Target, a WXG100 family type VII secretion target from Bacillales: MMDDKKISQYLNDIQNLSAAESELDTFIGSLREAQLKYRDSIEQLYSWKAGEAKERASQWSADFFLELSKKIHRLEDKRYDIIQTRKRLDSLMRAEINSGPKW

Starting minibinder, 87 residues: MKAIIEAIKELLKLTRLFLKFIKKLKKGKGGDVGKLPENVKEANKSLLELAKALLRIAAKSSGDSEEVEEFEEEVEELEEEAEEEVE

In silico complex, binder last:
Amino acid sequence: MMDDKKISQYLNDIQNLSAAESELDTFIGSLREAQLKYRDSIEQLYSWKAGEAKERASQWSADFFLELSKKIHRLEDKRYDIIQTRKRLDSLMRAEINSGPKW
Amino acid sequence: MKAIIEAIKELLKLTRLFLKFIKKLKKGKGGDVGKLPENVKEANKSLLELAKALLRIAAKSSGDSEEVEEFEEEVEELEEEAEEEVE
């Protein structure tokens, strides 16, 4: 019998990485939606407030928006890393299948 | 497996960013911002649920169980902190 345990481990890891990829994709979409709602809330704030409180809220909001955008980019980078890792494991699994005992 | 752990690290950084922002909003920095804290709280809940899903996936894979345990503890701590900010 071939070394099914090693191949099964590769398959399990590939499936886990694919699940993580899907979860991150869904979350990134939700996070972008939340970012838009944040923007709408800030526009309401400018319409209803005046003076120095408005200026401080605007500054904090701009800082948060910038940091959120940077974190979204980092998450997209990590999702891409997960995709590349899945592809690498697929290649390793194919090599293991090809190098296994053959009768 | 390292890639999943790196993604978890980024998610936890986001959770802390959101908690920091909520705390500033509630403690009078910038005044009342309407529904913004609720939008951020929903994003935090989604972040923590994703972190738990990724931790479950990491626990199923070959890898560092000690590192998974550390992140599980951190997720629980952040969940408690997030619940405090909901009030």

The site is a largely helical surface of the target, with hydrophobic side chains such as L24, F27, L31, F64, L68 and L75 bordered by polar ones. The binder covers it mainly with helices 1 and 2. All structures and binding effects here are computational predictions, and none has been measured. Swaps always refer to the binder, and each mutant is built on and compared with the best design so far, called the parent.

## Mutant 1: F18R

F18, in binder helix 1, rests against target L31, F64 and L68. With arginine there, predicted binding is reduced, and the complex cannot be modelled reliably. The swap probably replaces a well-fitting aromatic ring with a charge that these hydrophobic neighbours cannot compensate.

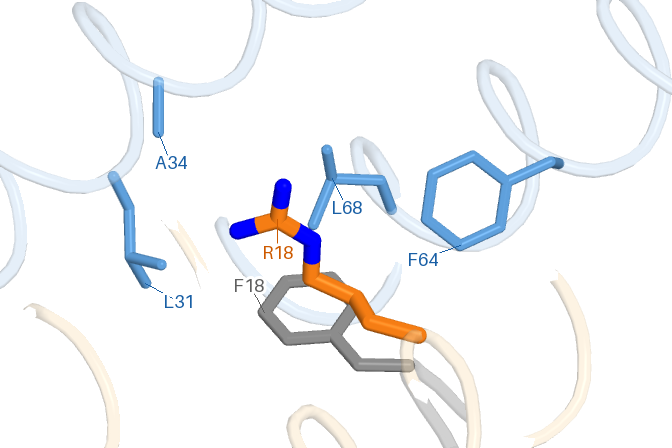
F18R beside target L31, A34, F64 and L68, with the old side chain gray, the new one orange and target residues blue. The close-ups each come from a single predicted structure, whose polar contacts are dashed; only those that persist from model to model count as bonds in the text.

## Mutant 2: I4R/K29E

I4, early in helix 1, contacts target L17 and A20, while loop residue K29 has no consistent partner. The mutant is a poorer predicted binder, with no dependable placement on the target. Arginine on a nonpolar patch is the likelier cause, although the charge reversal at 29 may contribute.

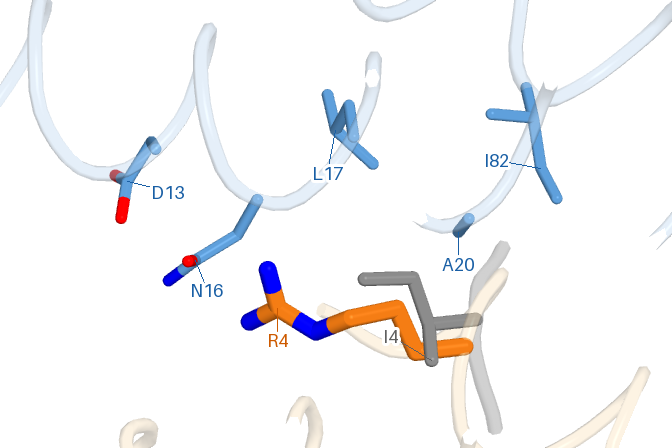
I4R with target D13, N16, L17, A20 and I82.

## Mutant 3: V33L/S46V

Loop residue V33 touches target L45, and S46 in helix 2 lies against target F27. The predicted effect is negative. No trustworthy binding mode emerges, so contacts cannot explain the loss, but adding hydrophobic bulk is evidently no guarantee of a better predicted fit.

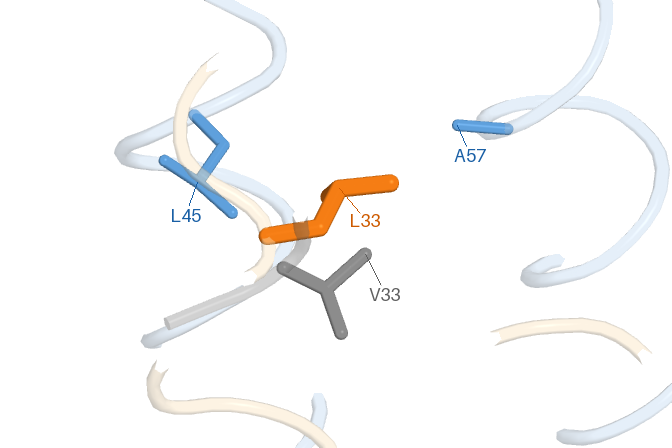
V33L with target L45 and A57.

## Mutant 4: A7Y/G30S

A7 in helix 1 only grazes target L24, L75, K78 and I82, and G30 in the loop makes no lasting contact. This pair is predicted to bind worse and leaves the binder's position uncertain. Tyrosine may be too large for the space around alanine, or the loop may need glycine's flexibility.

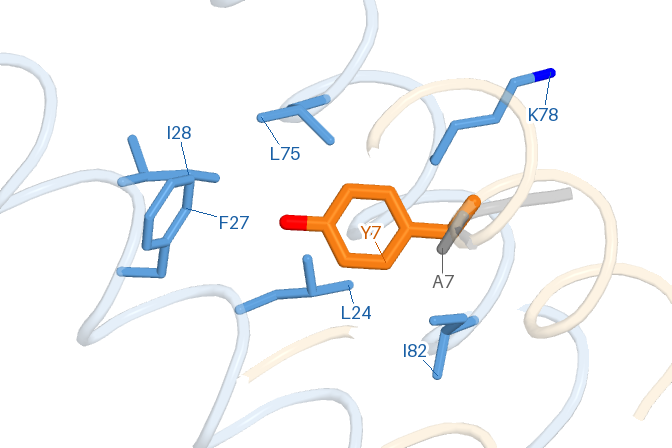
A7Y, overlaid on the parent's pose, with target L24, F27, I28, L75, K78 and I82.

## Mutant 5: L11K/L47T

L11 in helix 1 meets target F27 and L75, and L47 in helix 2 reaches the same F27. Predicted binding is reduced, and no reliable complex is obtained. Both swaps remove a leucine from this hydrophobic patch, and lysine also brings a charge that would be costly to bury.

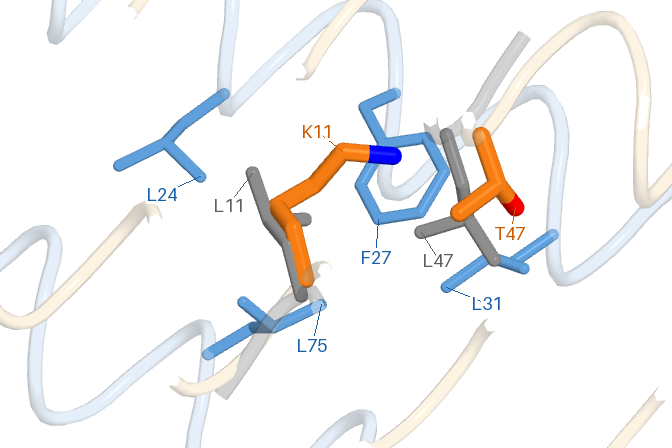
L11K and L47T with target L24, F27, L31 and L75.

## Mutant 6: L14V

L14, midway along helix 1, contacts target K71 and L75. The mutant is a much better predicted binder and becomes the parent. V14 keeps only K71, but binder N39 gains a backbone hydrogen bond to target Y38, and binder V40 packs against that ring. The shorter, β-branched side chain may let the helices settle differently, since the local contacts alone do not explain the gain.

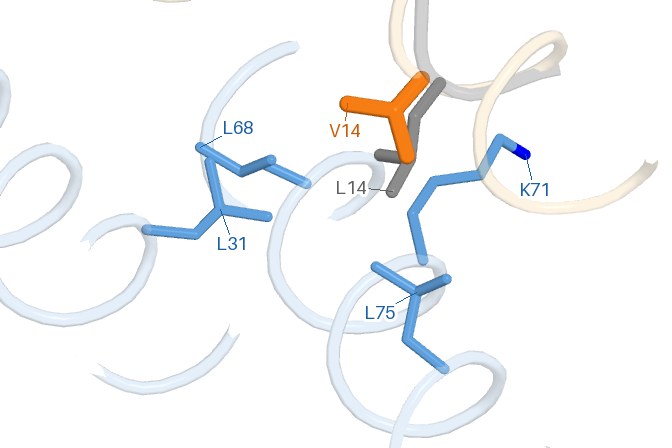
L14V with target L31, L68, K71 and L75.

## Mutant 7: A3P/E6N

At the start of helix 1, A3 touches target I82 and E6 lies along target K78. Predicted binding is improved, and both swaps are kept. P3 reaches target T85 as well as I82, whereas N6 only brushes K78 and the bond from binder N39 to target Y38 disappears. Proline is well tolerated in a helix's first turn and may add useful packing, though its effect is not separated from that of N6.

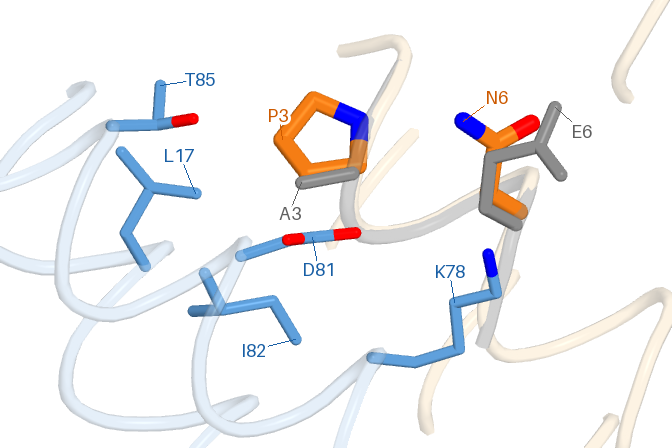
A3P and E6N with target L17, K78, D81, I82 and T85.

## Mutant 8: V14I/K60N

V14 contacts target K71, and K60, at the end of helix 2, makes a backbone hydrogen bond to target N12. Predicted binding is essentially unchanged, so the parent stays. I14 still meets K71, N60 has backbone bonds to target N12 and N16, and binder S62 bonds to target D13. Isoleucine is as large as leucine, which suggests that branching may matter more than size at 14, unless the swaps offset each other.

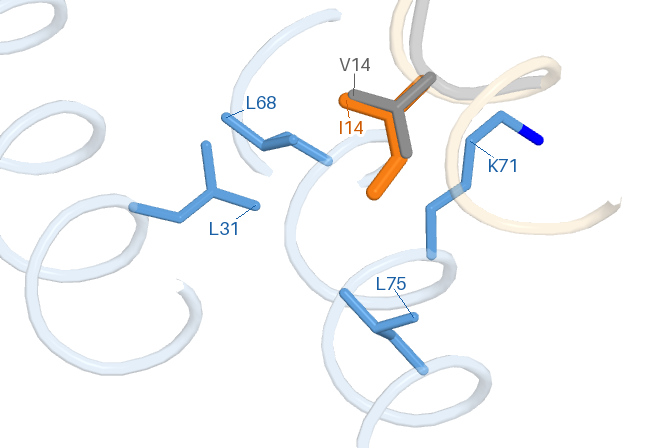
V14I with target L31, L68, K71 and L75.

## Mutant 9: S46Q/L47T

In helix 2 of the parent, S46 skims target F27 and L47 packs against it. The predicted effect is positive, and this mutant becomes the parent. Q46 and T47 keep much the same contacts, so the gain is not explained locally. Elsewhere, binder N39 regains its backbone bond to target Y38, and binder S62 bonds to target D13. Tolerance of threonine here points to L11K as the problem in mutant 5, although the background differs.

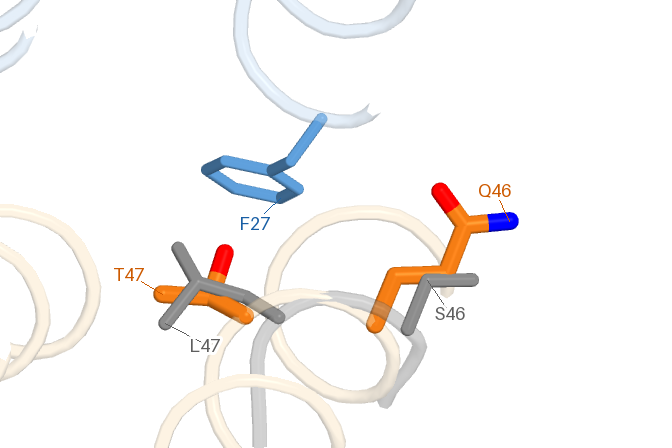
S46Q and L47T with target F27.

## Mutant 10: K24Q/G28L/K60R

Near the end of helix 1, K24 touches target W60 and G28 has no steady partner; K60 in helix 2 has its backbone bond to target N12. The mutant is predicted to bind better, and all three swaps carry forward. Q24 stays on W60, while L28 adds packing against target A57 and W60. R60 keeps the N12 bond and both packs against and hydrogen-bonds to target N16. Covering the tryptophan and engaging the asparagine could each help, but no swap is tested alone.

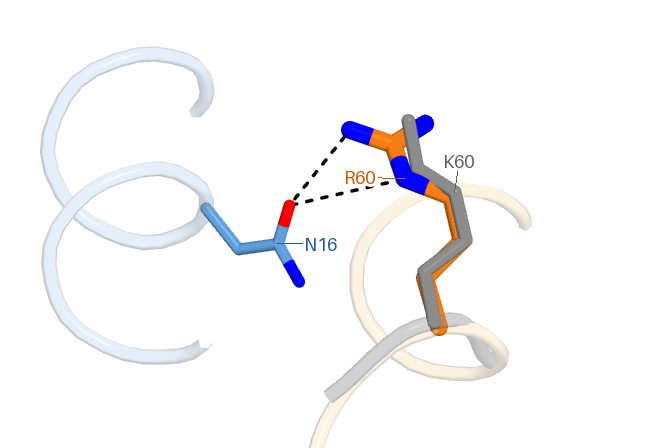
K60R with target N16.

## Mutant 11: I4V/K29G

I4 lies against target L17 and A20, and K29 still has no regular contact. Predicted binding is reduced. V4 retains A20 but no longer reaches L17, and G29 gains no partner. With mutant 2, this suggests that position 4 needs a sufficiently long nonpolar side chain, although both mutants also remove K29.

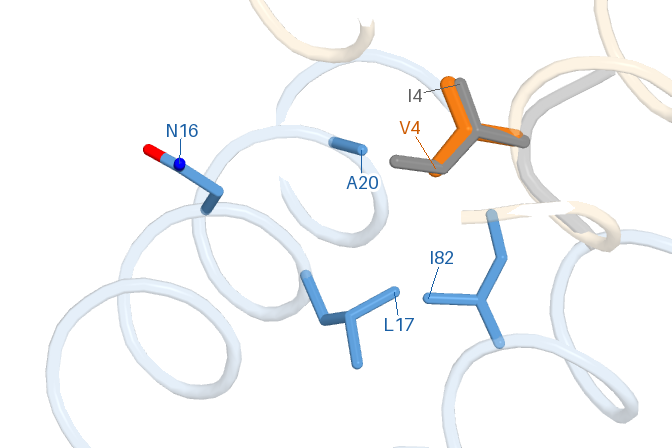
I4V with target N16, L17, A20 and I82.

## Mutant 12: A53S/F71L

Neither A53 in helix 2 nor F71 in helix 3 touches the target consistently. The predicted effect is neutral, and neither swap is kept. S53 forms a hydrogen bond to target E23, while L71 stays out of the interface. The new bond may do little more than replace bonds to water.

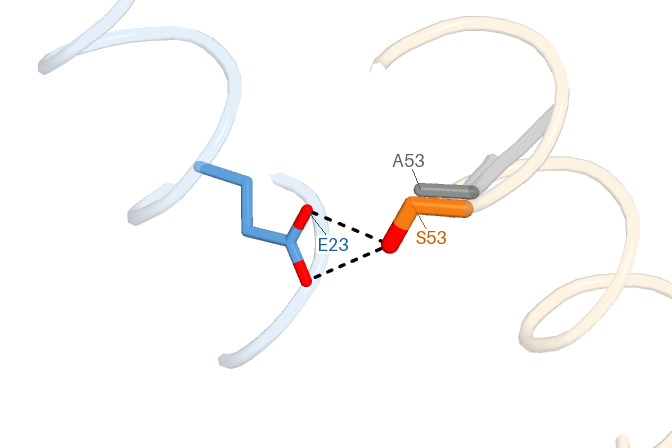
A53S with target E23.

## Mutant 13: L11E/L17V/F21R

All three positions lie along helix 1. L11 contacts target F27 and L75; L17 contacts target F64, E67 and L68; and F21 contacts target W60, S61 and F64. The mutant is a far poorer predicted binder, and its complex is too uncertain to show contacts. Placing two charges in the hydrophobic face while shortening the side chain between them probably disrupts the main packing surface.

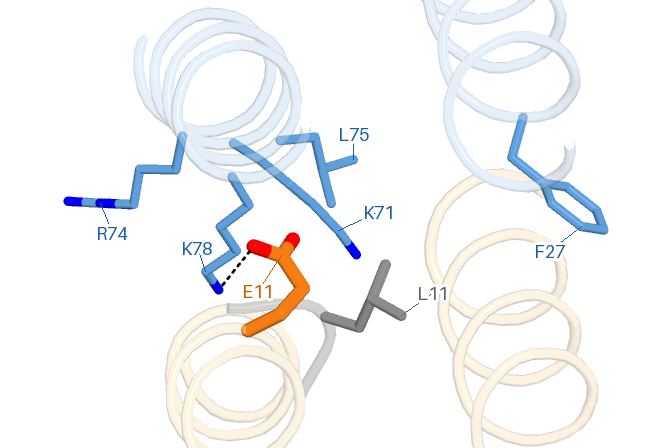
L11E with target F27, K71, R74, L75 and K78.

## Mutant 14: A7H/L36I

A7 sits just within reach of target L24, L75, K78 and I82, and L36 in helix 2 rests on target Y38 and S41. The predicted effect is strongly negative, with no credible docked arrangement. As in mutant 4, a ring at position 7 may crowd the interface, but the altered branching at 36 could also matter.

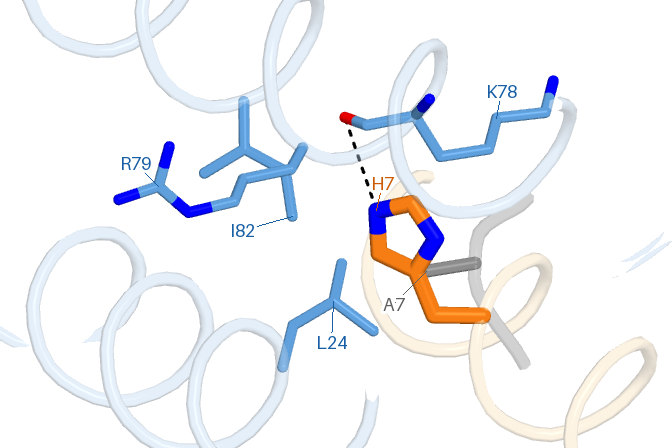
A7H with target L24, K78, R79 and I82.

## Mutant 15: L28N/I57L/S61I

L28 covers target A57 and W60, I57 in helix 2 contacts target N16, A19 and A20, and loop residue S61 hydrogen-bonds to target N16. The mutant is predicted to bind much worse. N28 holds only W60, and L57 keeps the same partners. I61 trades the hydrogen bond for packing against target D13, N16 and L17, while binder M1 loses its contacts with target D13 and L17. Thinner packing at 28 and a bulky nonpolar group among polar residues at 61 are both plausible causes.

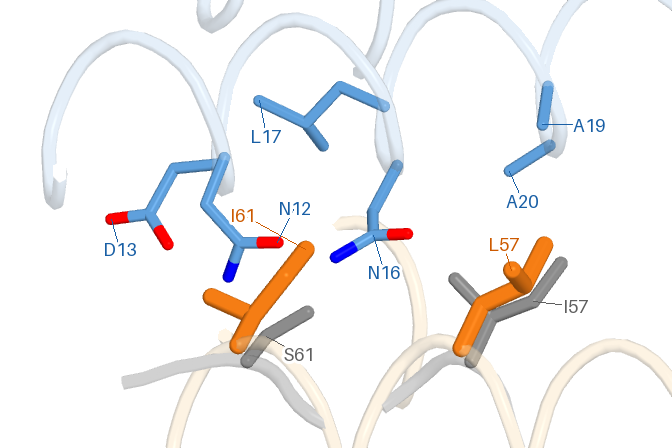
I57L and S61I with target N12, D13, N16, L17, A19 and A20.

## Mutant 16: D32P/N39Q

Loop residue D32 lightly touches target W48, and N39 in helix 2 packs against target Y38 and makes a backbone bond to it. Predicted binding is about the same, and the parent is retained. P32 packs against target L45 and W48, and Q39 adds a hydrogen bond to target S41. Binder V33 loses W48, however, so the loop may simply exchange one contact for another.

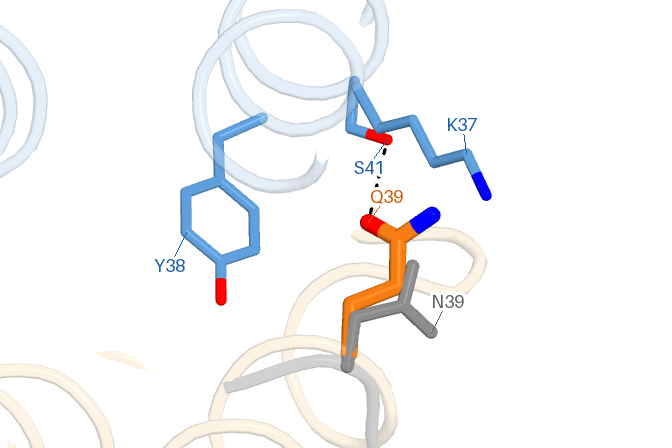
N39Q with target K37, Y38 and S41.

## Mutant 17: N39Q

Here N39, with its packing and backbone bond to target Y38, is swapped alone. Predicted binding is again unchanged, and the swap is not adopted. Q39 packs against Y38 and bonds to target S41 but lacks the backbone bond. Either amide appears to suit this position, and the comparison implies that D32P also has little effect.

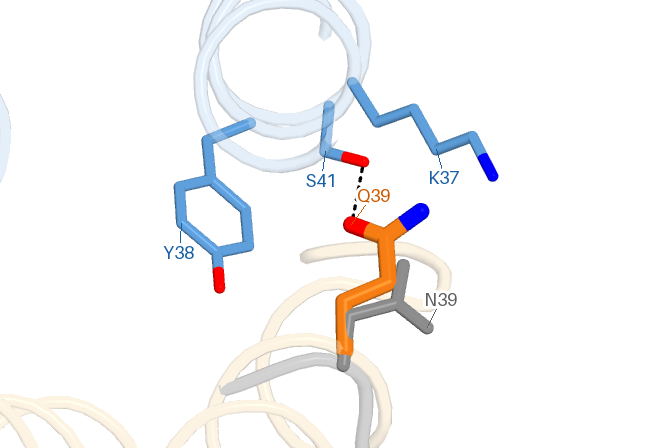
N39Q alone, with target K37, Y38 and S41.

## The resulting design

The best design is mutant 10, which carries A3P/E6N/L14V/K24Q/G28L/S46Q/L47T/K60R. It is a much better predicted binder than the starting design, and its interface is modelled with confidence.

Final sequence: MKPIINAIKELLKVTRLFLKFIKQLKKLKGGDVGKLPENVKEANKQTLELAKALLRIAARSSGDSEEVEEFEEEVEELEEEAEEEVE

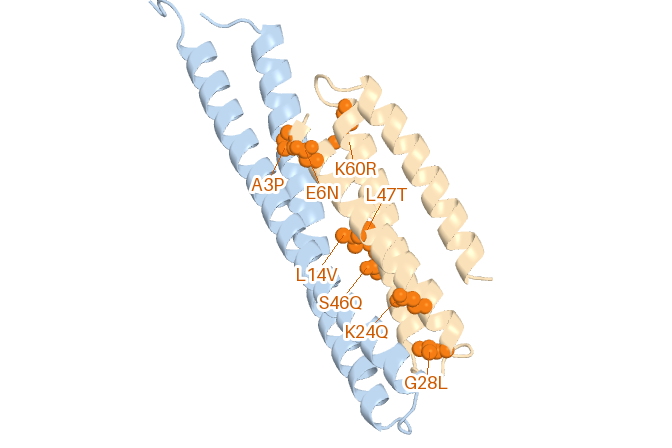
The final complex, with the target pale blue, the binder pale orange and side chains that differ from the start as orange spheres.

## What the predictions favor

The predictions favor a hydrophobic face on binder helix 1, with I4, L11, L17, F18 and F21 covering target L17, A20, F27, L75, L68, F64 and W60. Position 14 does well with β-branched valine beside target K71, and position 7 seems best left small. Proline at 3, against target I82 and T85, and leucine at 28, against target A57 and W60, extend the packing, though both arrive with other swaps.

In binder helix 2, L36 and V40 cover target Y38, while L50, L54 and I57 follow the target helix from N16 to F27. Position 39 accepts either amide, and polar Q46 and T47 are compatible with target F27. Binder R60, S61 and S62 supply hydrogen bonds to the polar patch of target Q9, N12, D13 and N16.

The predictions argue against charges in the hydrophobic face, most directly at binder position 18. Less certainly, they disfavor rings at 7, a shorter side chain at 4, a polar one at 28 and a bulky nonpolar one at 61. An extra hydrogen bond, as from position 39 or 53, need not improve predicted binding.